The target is a bacterial type II toxin-antitoxin system RelE/ParE family toxin.

Target sequence: MSIVVKLTDRAHYDLQEIESYSLQRWGRKTANRYLEDIQTVLSLLQEKPDLLRHDPNISTPFKFYRVREHFLICTELEGVLVILTIKHGQLDLPSRILELEPTLLQEADLLHQRLEAAEKKRNRHPPQEISICRTGTCA

Starting minibinder sequence: SEELIREYLRFYRAAKRGRIDYEDEEDREAFEELLERMKKSGAFSPADYLRMILRLHRAVKEAKQ

Modelled complex:
Amino acid sequence: MSIVVKLTDRAHYDLQEIESYSLQRWGRKTANRYLEDIQTVLSLLQEKPDLLRHDPNISTPFKFYRVREHFLICTELEGVLVILTIKHGQLDLPSRILELEPTLLQEADLLHQRLEAAEKKRNRHPPQEISICRTGTCA
Amino acid sequence: SEELIREYLRFYRAAKRGRIDYEDEEDREAFEELLERMKKSGAFSPADYLRMILRLHRAVKEAKQ
């Protein structure tokens, strides 16, 4: 059973910035490759969240995973892997993460509360067990 | 699928016009359901899938200011 992966608003904005920067600096082909690698890592972490690592050099509950020149900073909340932010691997990254920790935890809690609310409303709509082909083709 | 692309574009255009309220649970559920169908379809490369998510999220946020 794979884990649910969700991005905070901050993580969405970080990705948009990465795409824009990569496109302007190195062109569409490189930007596309960067996004491909990031999505591939997100899919991998959904199946194998134990690949995430604690940073041995900072005291934080967050876990890290490197993709190209960036790190995914993550935490698990009640069976959901929350991508808190995506940061370039810079010299001062540990200090910046420690300063942001209370804010990142608040953003994760808010996202989790919204996910719980959606789950309660979905109680009347359980997942469909039978695949229904709208085009008349089931491959 | 061409149907999924057309549906995405309808959401994207609605979002740019401010018709998608990200705080409205019905709108958010419709958005998430579309994304799940796109992922399940297998028709989109990982980069295209992620880009489409980012574009839609930005359109919703910018329309709300």

Every structure and binding effect described here comes from computed models of the complex, not from measurement.

## Step 1: L50->I

L50->I is flagged as probably far looser than the running best, here the starting design, in the prediction. Binder L50, on helix 3, nestles against target L35, I38 and Q39. Isoleucine is just as hydrophobic but branches closer to the backbone, which may spoil that fit. The variant cannot be placed reliably on the target.

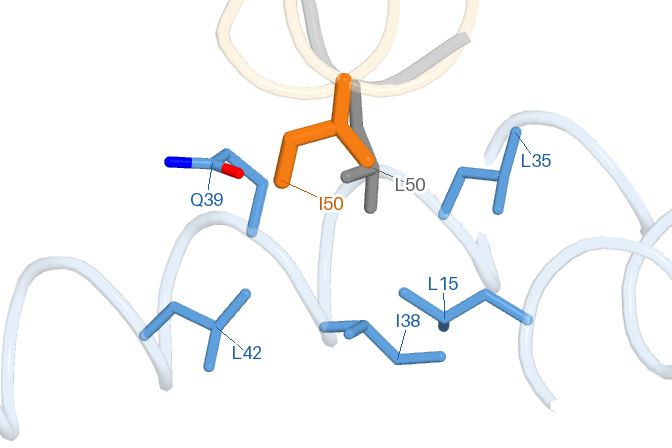
L50->I laid onto the earlier pose, with the old side chain gray, the new one orange, and target L15, L35, I38, Q39 and L42 blue. Each close-up shows one of several predicted models, with close polar atoms joined by dashes; only those that persist from model to model count as bonds in the text.

## Step 2: K61->N

For the K61->N variant, the predicted binding affinity declines sharply. Binder K61, late in helix 3, forms a salt bridge with target D9. Asparagine is shorter and neutral, so the lost charge pairing may be why no dependable binding arrangement emerges.

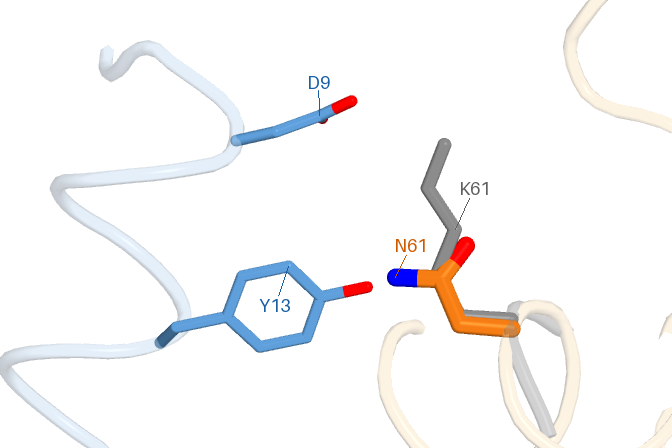
K61->N overlaid on the earlier pose, near target D9 and Y13.

## Step 3: L50->V

For the L50->V variant, the modelled strength of binding shrinks greatly, and the binder's placement is uncertain. Valine branches early, like isoleucine, and is smaller still. Both results suggest that the patch around target L35 and I38 needs leucine's reach and shape.

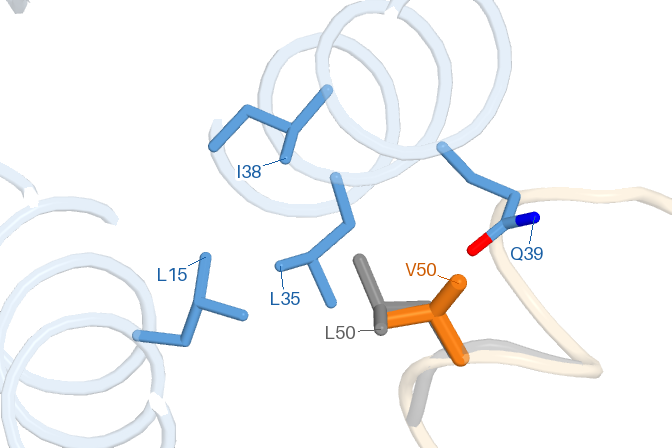
L50->V on the earlier pose, among target L15, L35, I38 and Q39.

## Step 4: E25->P

Carrying E25->P, the binder is predicted to be greatly improved in binding over the running best. On binder helix 2, E25 rests against target K121, whereas proline meets target A117. The binder shifts, and its E26, R28 and E29 gain packing with target K121, A118 and R122, respectively.

Proline's compact, nonpolar ring plausibly suits an alanine surface, and its rigid backbone may help position the neighboring residues. This variant becomes the running best.

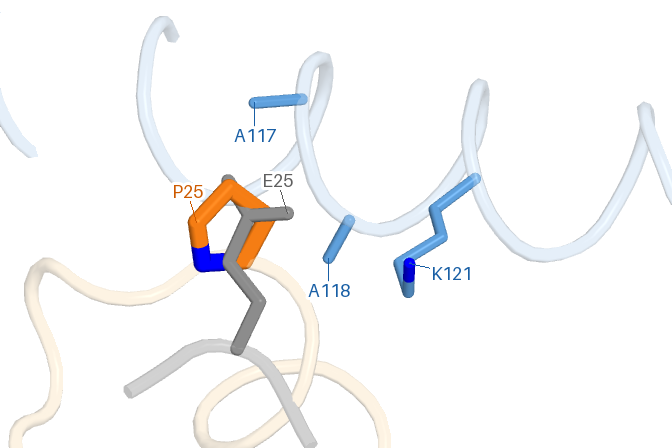
E25->P beside target A117, A118 and K121.

## Step 5: A47->G + L50->M + L54->Q

The prediction flags A47->G + L50->M + L54->Q as probably much looser than the running best. Along binder helix 3, A47 touches target N32, L35 and E36; L50 touches target L15, L35, I38 and Q39; and L54 touches target H12, L15 and Q16.

Glycine can destabilize a helix, methionine adds flexibility, and glutamine brings polarity to a partly greasy surface. No trustworthy pose results, and the blame cannot be divided among the mutations.

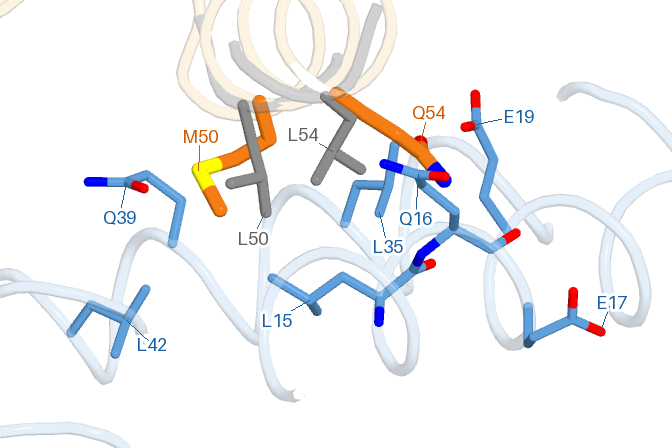
L50->M + L54->Q superimposed on the earlier pose, near target L15, Q16, L35 and Q39.

## Step 6: R51->T

For the R51->T variant, the computed binding affinity declines steeply. Binder R51, on helix 3, makes a salt bridge to target E19, hydrogen-bonds to target N32 and lies against target L35. Threonine probably lacks the length and charge to take over these roles, and the complex is left poorly defined.

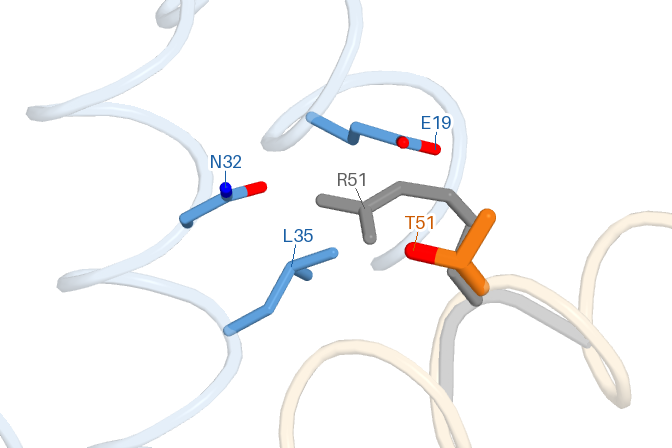
R51->T on the earlier pose, with target E19, N32 and L35.

## Step 7: E26->D + E29->Q + H57->R

For the E26->D + E29->Q + H57->R variant, the expected strength of binding shrinks drastically. On binder helix 2, E26 leans on target K121 and E29 forms a salt bridge with target R122. On helix 3, binder H57 hydrogen-bonds to target D9 and touches target H12.

The mutations shorten the first side chain, neutralize the second and lengthen the third. Any of these could matter, and there is no reliable structure to show the new contacts.

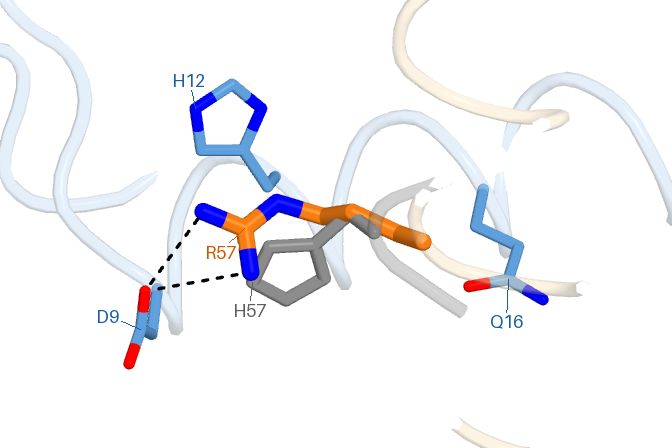
H57->R near target D9, H12 and Q16.

## Step 8: E23->Q

Carrying E23->Q, the binder is modelled as severely impaired in binding relative to the running best. Binder E23 sits in a loop and forms a salt bridge with target R114. Glutamine keeps the size but drops the charge, and the variant finds no convincing placement. The charge therefore seems important to this design.

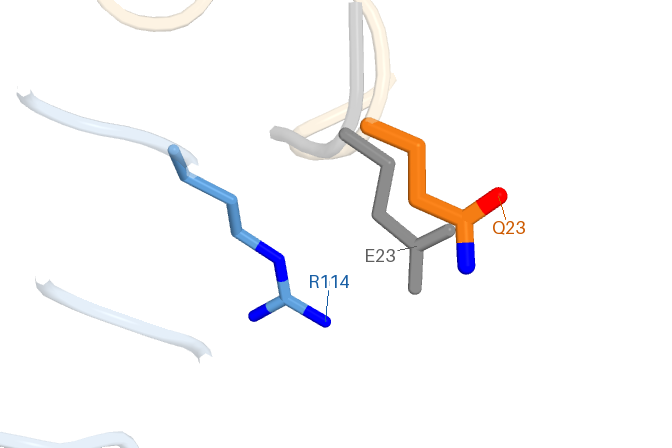
E23->Q laid over the earlier pose, next to target R114.

## Step 9: L50->M

L50->M, now on its own, is flagged by the prediction as probably far looser than the running best. Its flexible, unbranched chain may fill the space among target L15, L35, I38 and Q39 less snugly than leucine, though the pose is too uncertain to tell. Together with isoleucine and valine, it suggests that hydrophobicity alone is not enough here.

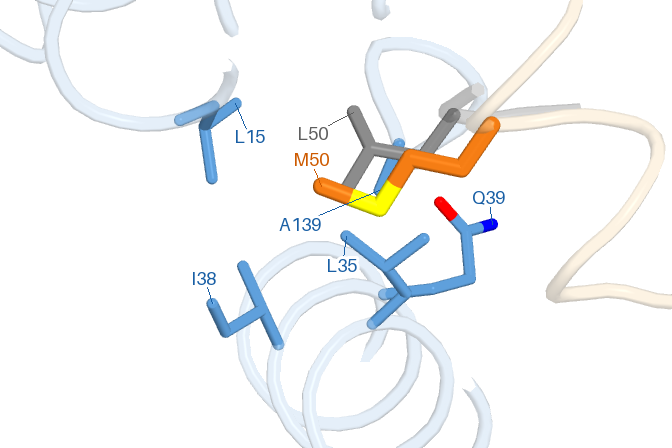
L50->M with target L15, L35, I38 and Q39.

## Step 10: L54->F

For the L54->F variant, the predicted binding affinity declines heavily. Binder L54 fits against target H12, L15 and Q16, with a backbone hydrogen bond to Q16. A rigid aromatic ring may be too bulky for that space, and the model settles on no credible arrangement.

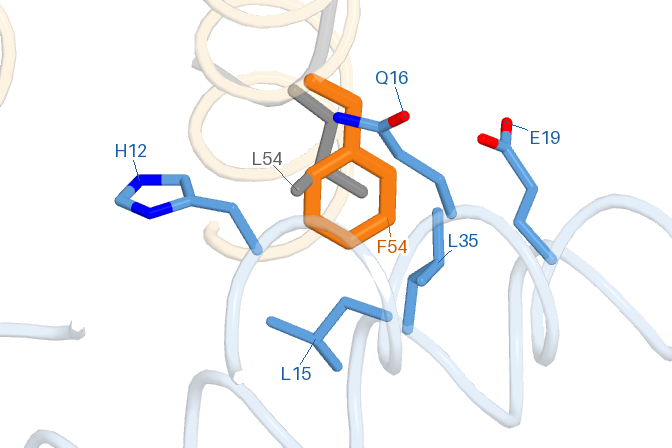
L54->F on the earlier pose, near target H12, L15, Q16, E19 and L35.

## Step 11: R51->Q

For the R51->Q variant, the computed strength of binding shrinks greatly, again without a secure pose. Glutamine is longer than threonine and could in principle hydrogen-bond to target N32, but it cannot replace the salt bridge to target E19. Both replacements point to a need for arginine's charge and reach.

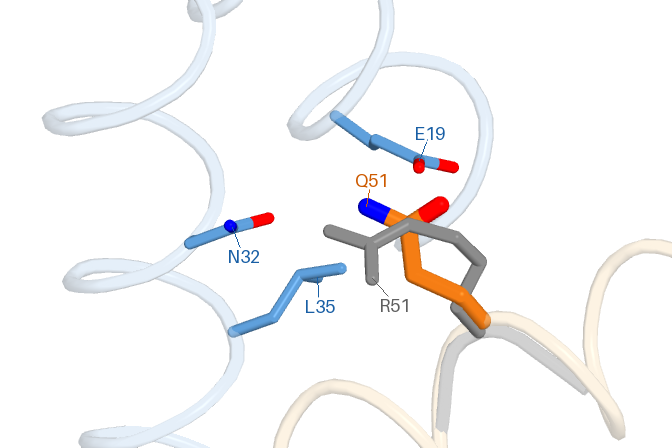
R51->Q overlaid on the earlier pose, beside target E19, N32 and L35.

## Step 12: R58->V

Carrying R58->V, the binder is expected to be strongly impaired in binding relative to the running best. Binder R58, on helix 3, lies along target Q16. Valine may fall short of that residue and is less favorable in a helix. Still, this modest contact does not fully explain why the whole placement becomes doubtful.

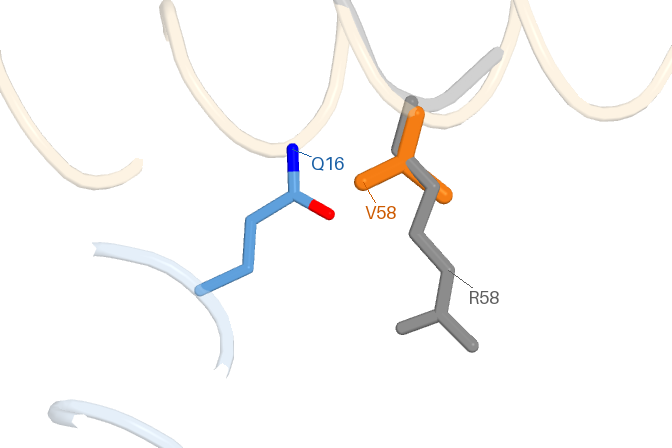
R58->V on the earlier pose, with target Q16.

## Step 13: P46->S

The prediction flags P46->S as probably much looser than the running best. Early in binder helix 3, serine touches target E36 and Q39 just as proline does, but the binder moves. Its P25 slides from target A117 to A118, its E26 leaves target K121, and its R51 approaches the like-charged R28 of the target.

The binder's own R28 escapes the positive charge of target R114, apparently too little compensation. Proline may matter here for holding the overall orientation.

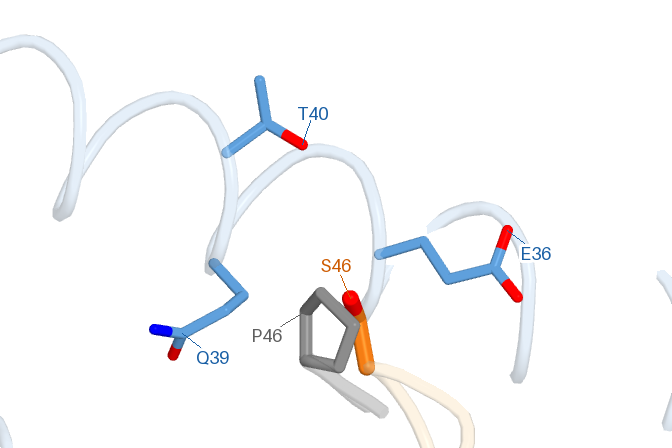
P46->S next to target E36, Q39 and T40.

## Step 14: R28->E

For the R28->E variant, the modelled binding affinity improves. Binder R28, on helix 2, touches target A118 but sits close to positively charged target R114. Glutamate only grazes target K6, L115 and A118, so relief of repulsion is the likeliest benefit.

The pose adjusts, costing binder E32 its packing with target L115 and binder K61 its packing with target D9. R28->E joins E25->P in the running best.

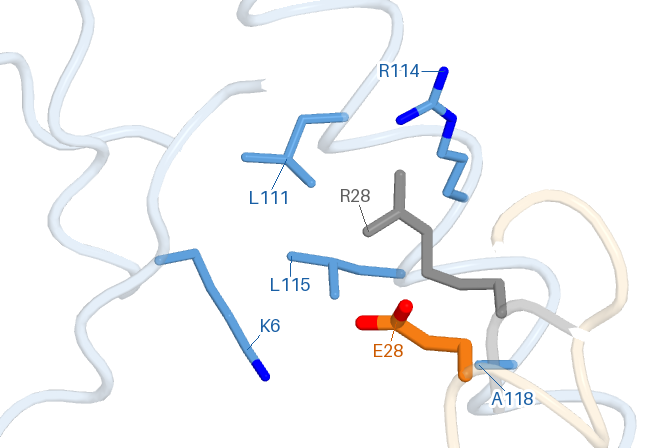
R28->E among target K6, L111, R114, L115 and A118.

## Step 15: I5->L + I53->R + L54->I

For the I5->L + I53->R + L54->I variant, the predicted strength of binding grows. Binder position 5, on helix 1, has no consistent target contact before or after. On helix 3, I53 only brushes target H12, while arginine rests against it and adds a hydrogen bond. Binder I54 keeps leucine's contacts with target L15 and Q16, but loses target H12 and the backbone hydrogen bond.

As the binder resettles, its E28 gains a salt bridge to target R114 and its Y22 meets target D9. In exchange, binder E23 leaves target R114 and nears the like-charged D9, binder P25 loses contact with target K121, and binder E32 loses its salt bridge to target K6. No mutation can take sole credit, and all three pass into the running best.

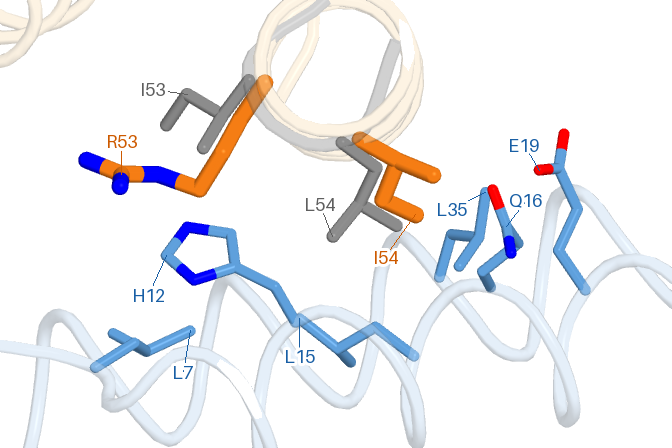
I53->R + L54->I near target L7, H12, L15 and Q16.

## Step 16: R53->M

Carrying R53->M, the binder is computed to be impaired in binding relative to the running best. Methionine still touches target H12 but lacks the hydrogen bond. The pose partly reverts: binder E32 regains target K6, while binder Y22 loses target D9 and binder E28 loses its salt bridge to target R114. Binder K61 also nears that positive R114.

This single mutation suggests that arginine's polar tip contributes, perhaps by steering the pose.

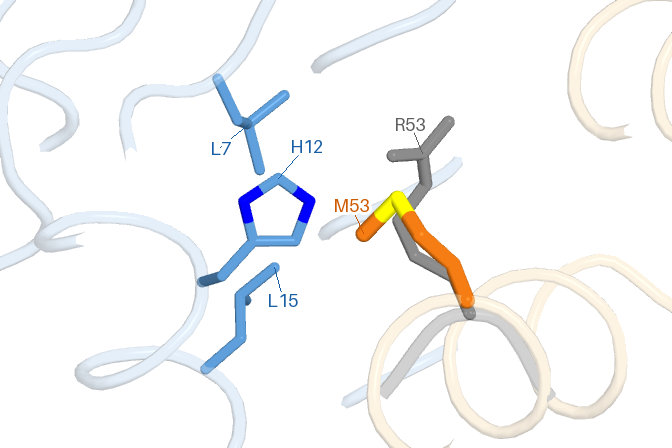
R53->M beside target L7, H12 and L15.

## Step 17: R51->A + R53->H + H57->P

R51->A + R53->H + H57->P is flagged by the prediction as probably far looser than the running best. Alanine removes the group that pairs with target E19, histidine may not reproduce arginine's bond to target H12, and proline may kink binder helix 3 where H57 meets target D9, H12 and Y13. No reliable complex emerges, and the effects cannot be separated.

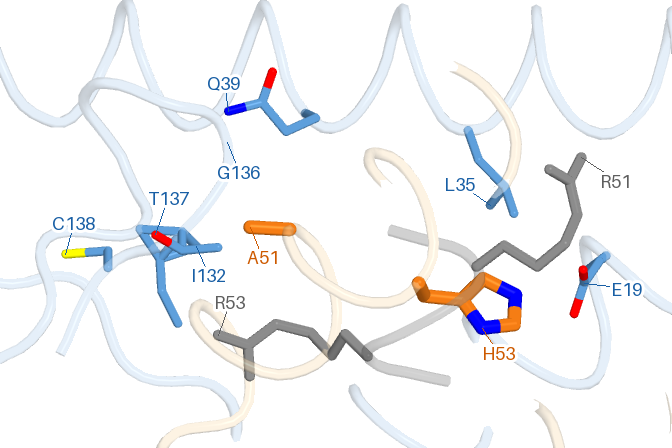
R51->A + R53->H with target residues including E19, L35 and Q39.

## Step 18: E28->R + Y49->N + R55->E

For the E28->R + Y49->N + R55->E variant, the expected binding affinity declines sharply. Binder E28 and R55 form salt bridges with target R114 and E19, respectively, so both reversals could turn attraction into repulsion. Asparagine also removes the ring that binder Y49 lays against target Q39. The pose is unresolved, as is each mutation's share, and the running best stands.

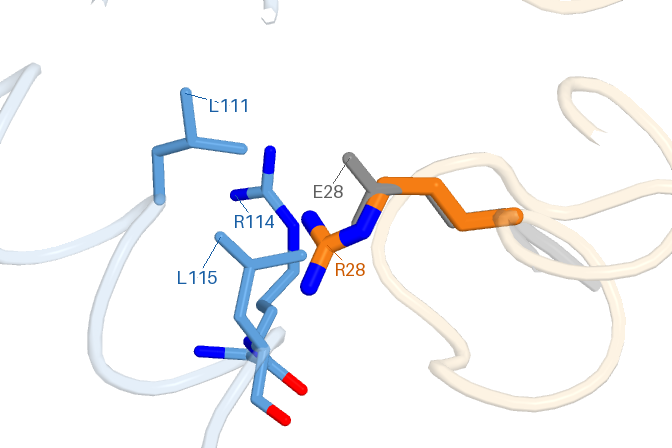
E28->R laid onto the earlier pose, near target L111, R114 and L115.

## The resulting design

The overall best is the design from step 15, carrying I5->L + E25->P + R28->E + I53->R + L54->I. It is predicted to bind far better than the start, with a confidently modelled interface.

Final sequence: SEELLREYLRFYRAAKRGRIDYEDPEDEEAFEELLERMKKSGAFSPADYLRMRIRLHRAVKEAKQ

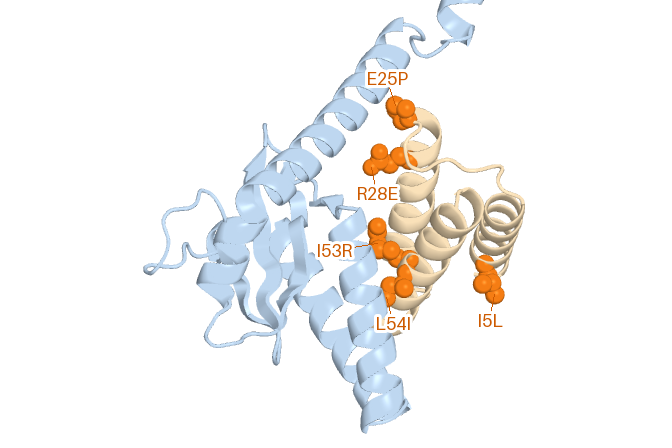
The whole final complex, with the target pale blue, the binder pale orange, and side chains that differ from the start as orange spheres.

The predictions favor a binder whose helix 3 presents a closely fitted nonpolar center to target L15, L35 and I38. Binder position 50 prefers leucine over isoleucine, valine or methionine. Position 54 accommodates leucine or, alongside other mutations, isoleucine, but not phenylalanine.

Around that center, they favor long, positive binder side chains: R51 toward target E19, R53 toward target H12, R58 along target Q16 and K61 toward target D9. Binder A47, Y49, R55 and H57 also line the interface, though none is tested alone.

On binder helix 2, the favored design sets proline at 25 against target A117 and A118, with glutamates at 26, 28 and 29 facing target K121, R114 and R122. The predictions argue against placing positive charge near target R114, swapping binder P46 for serine, or neutralizing binder R51 or K61. The same goes for binder E23, at least in the pose where it pairs with target R114.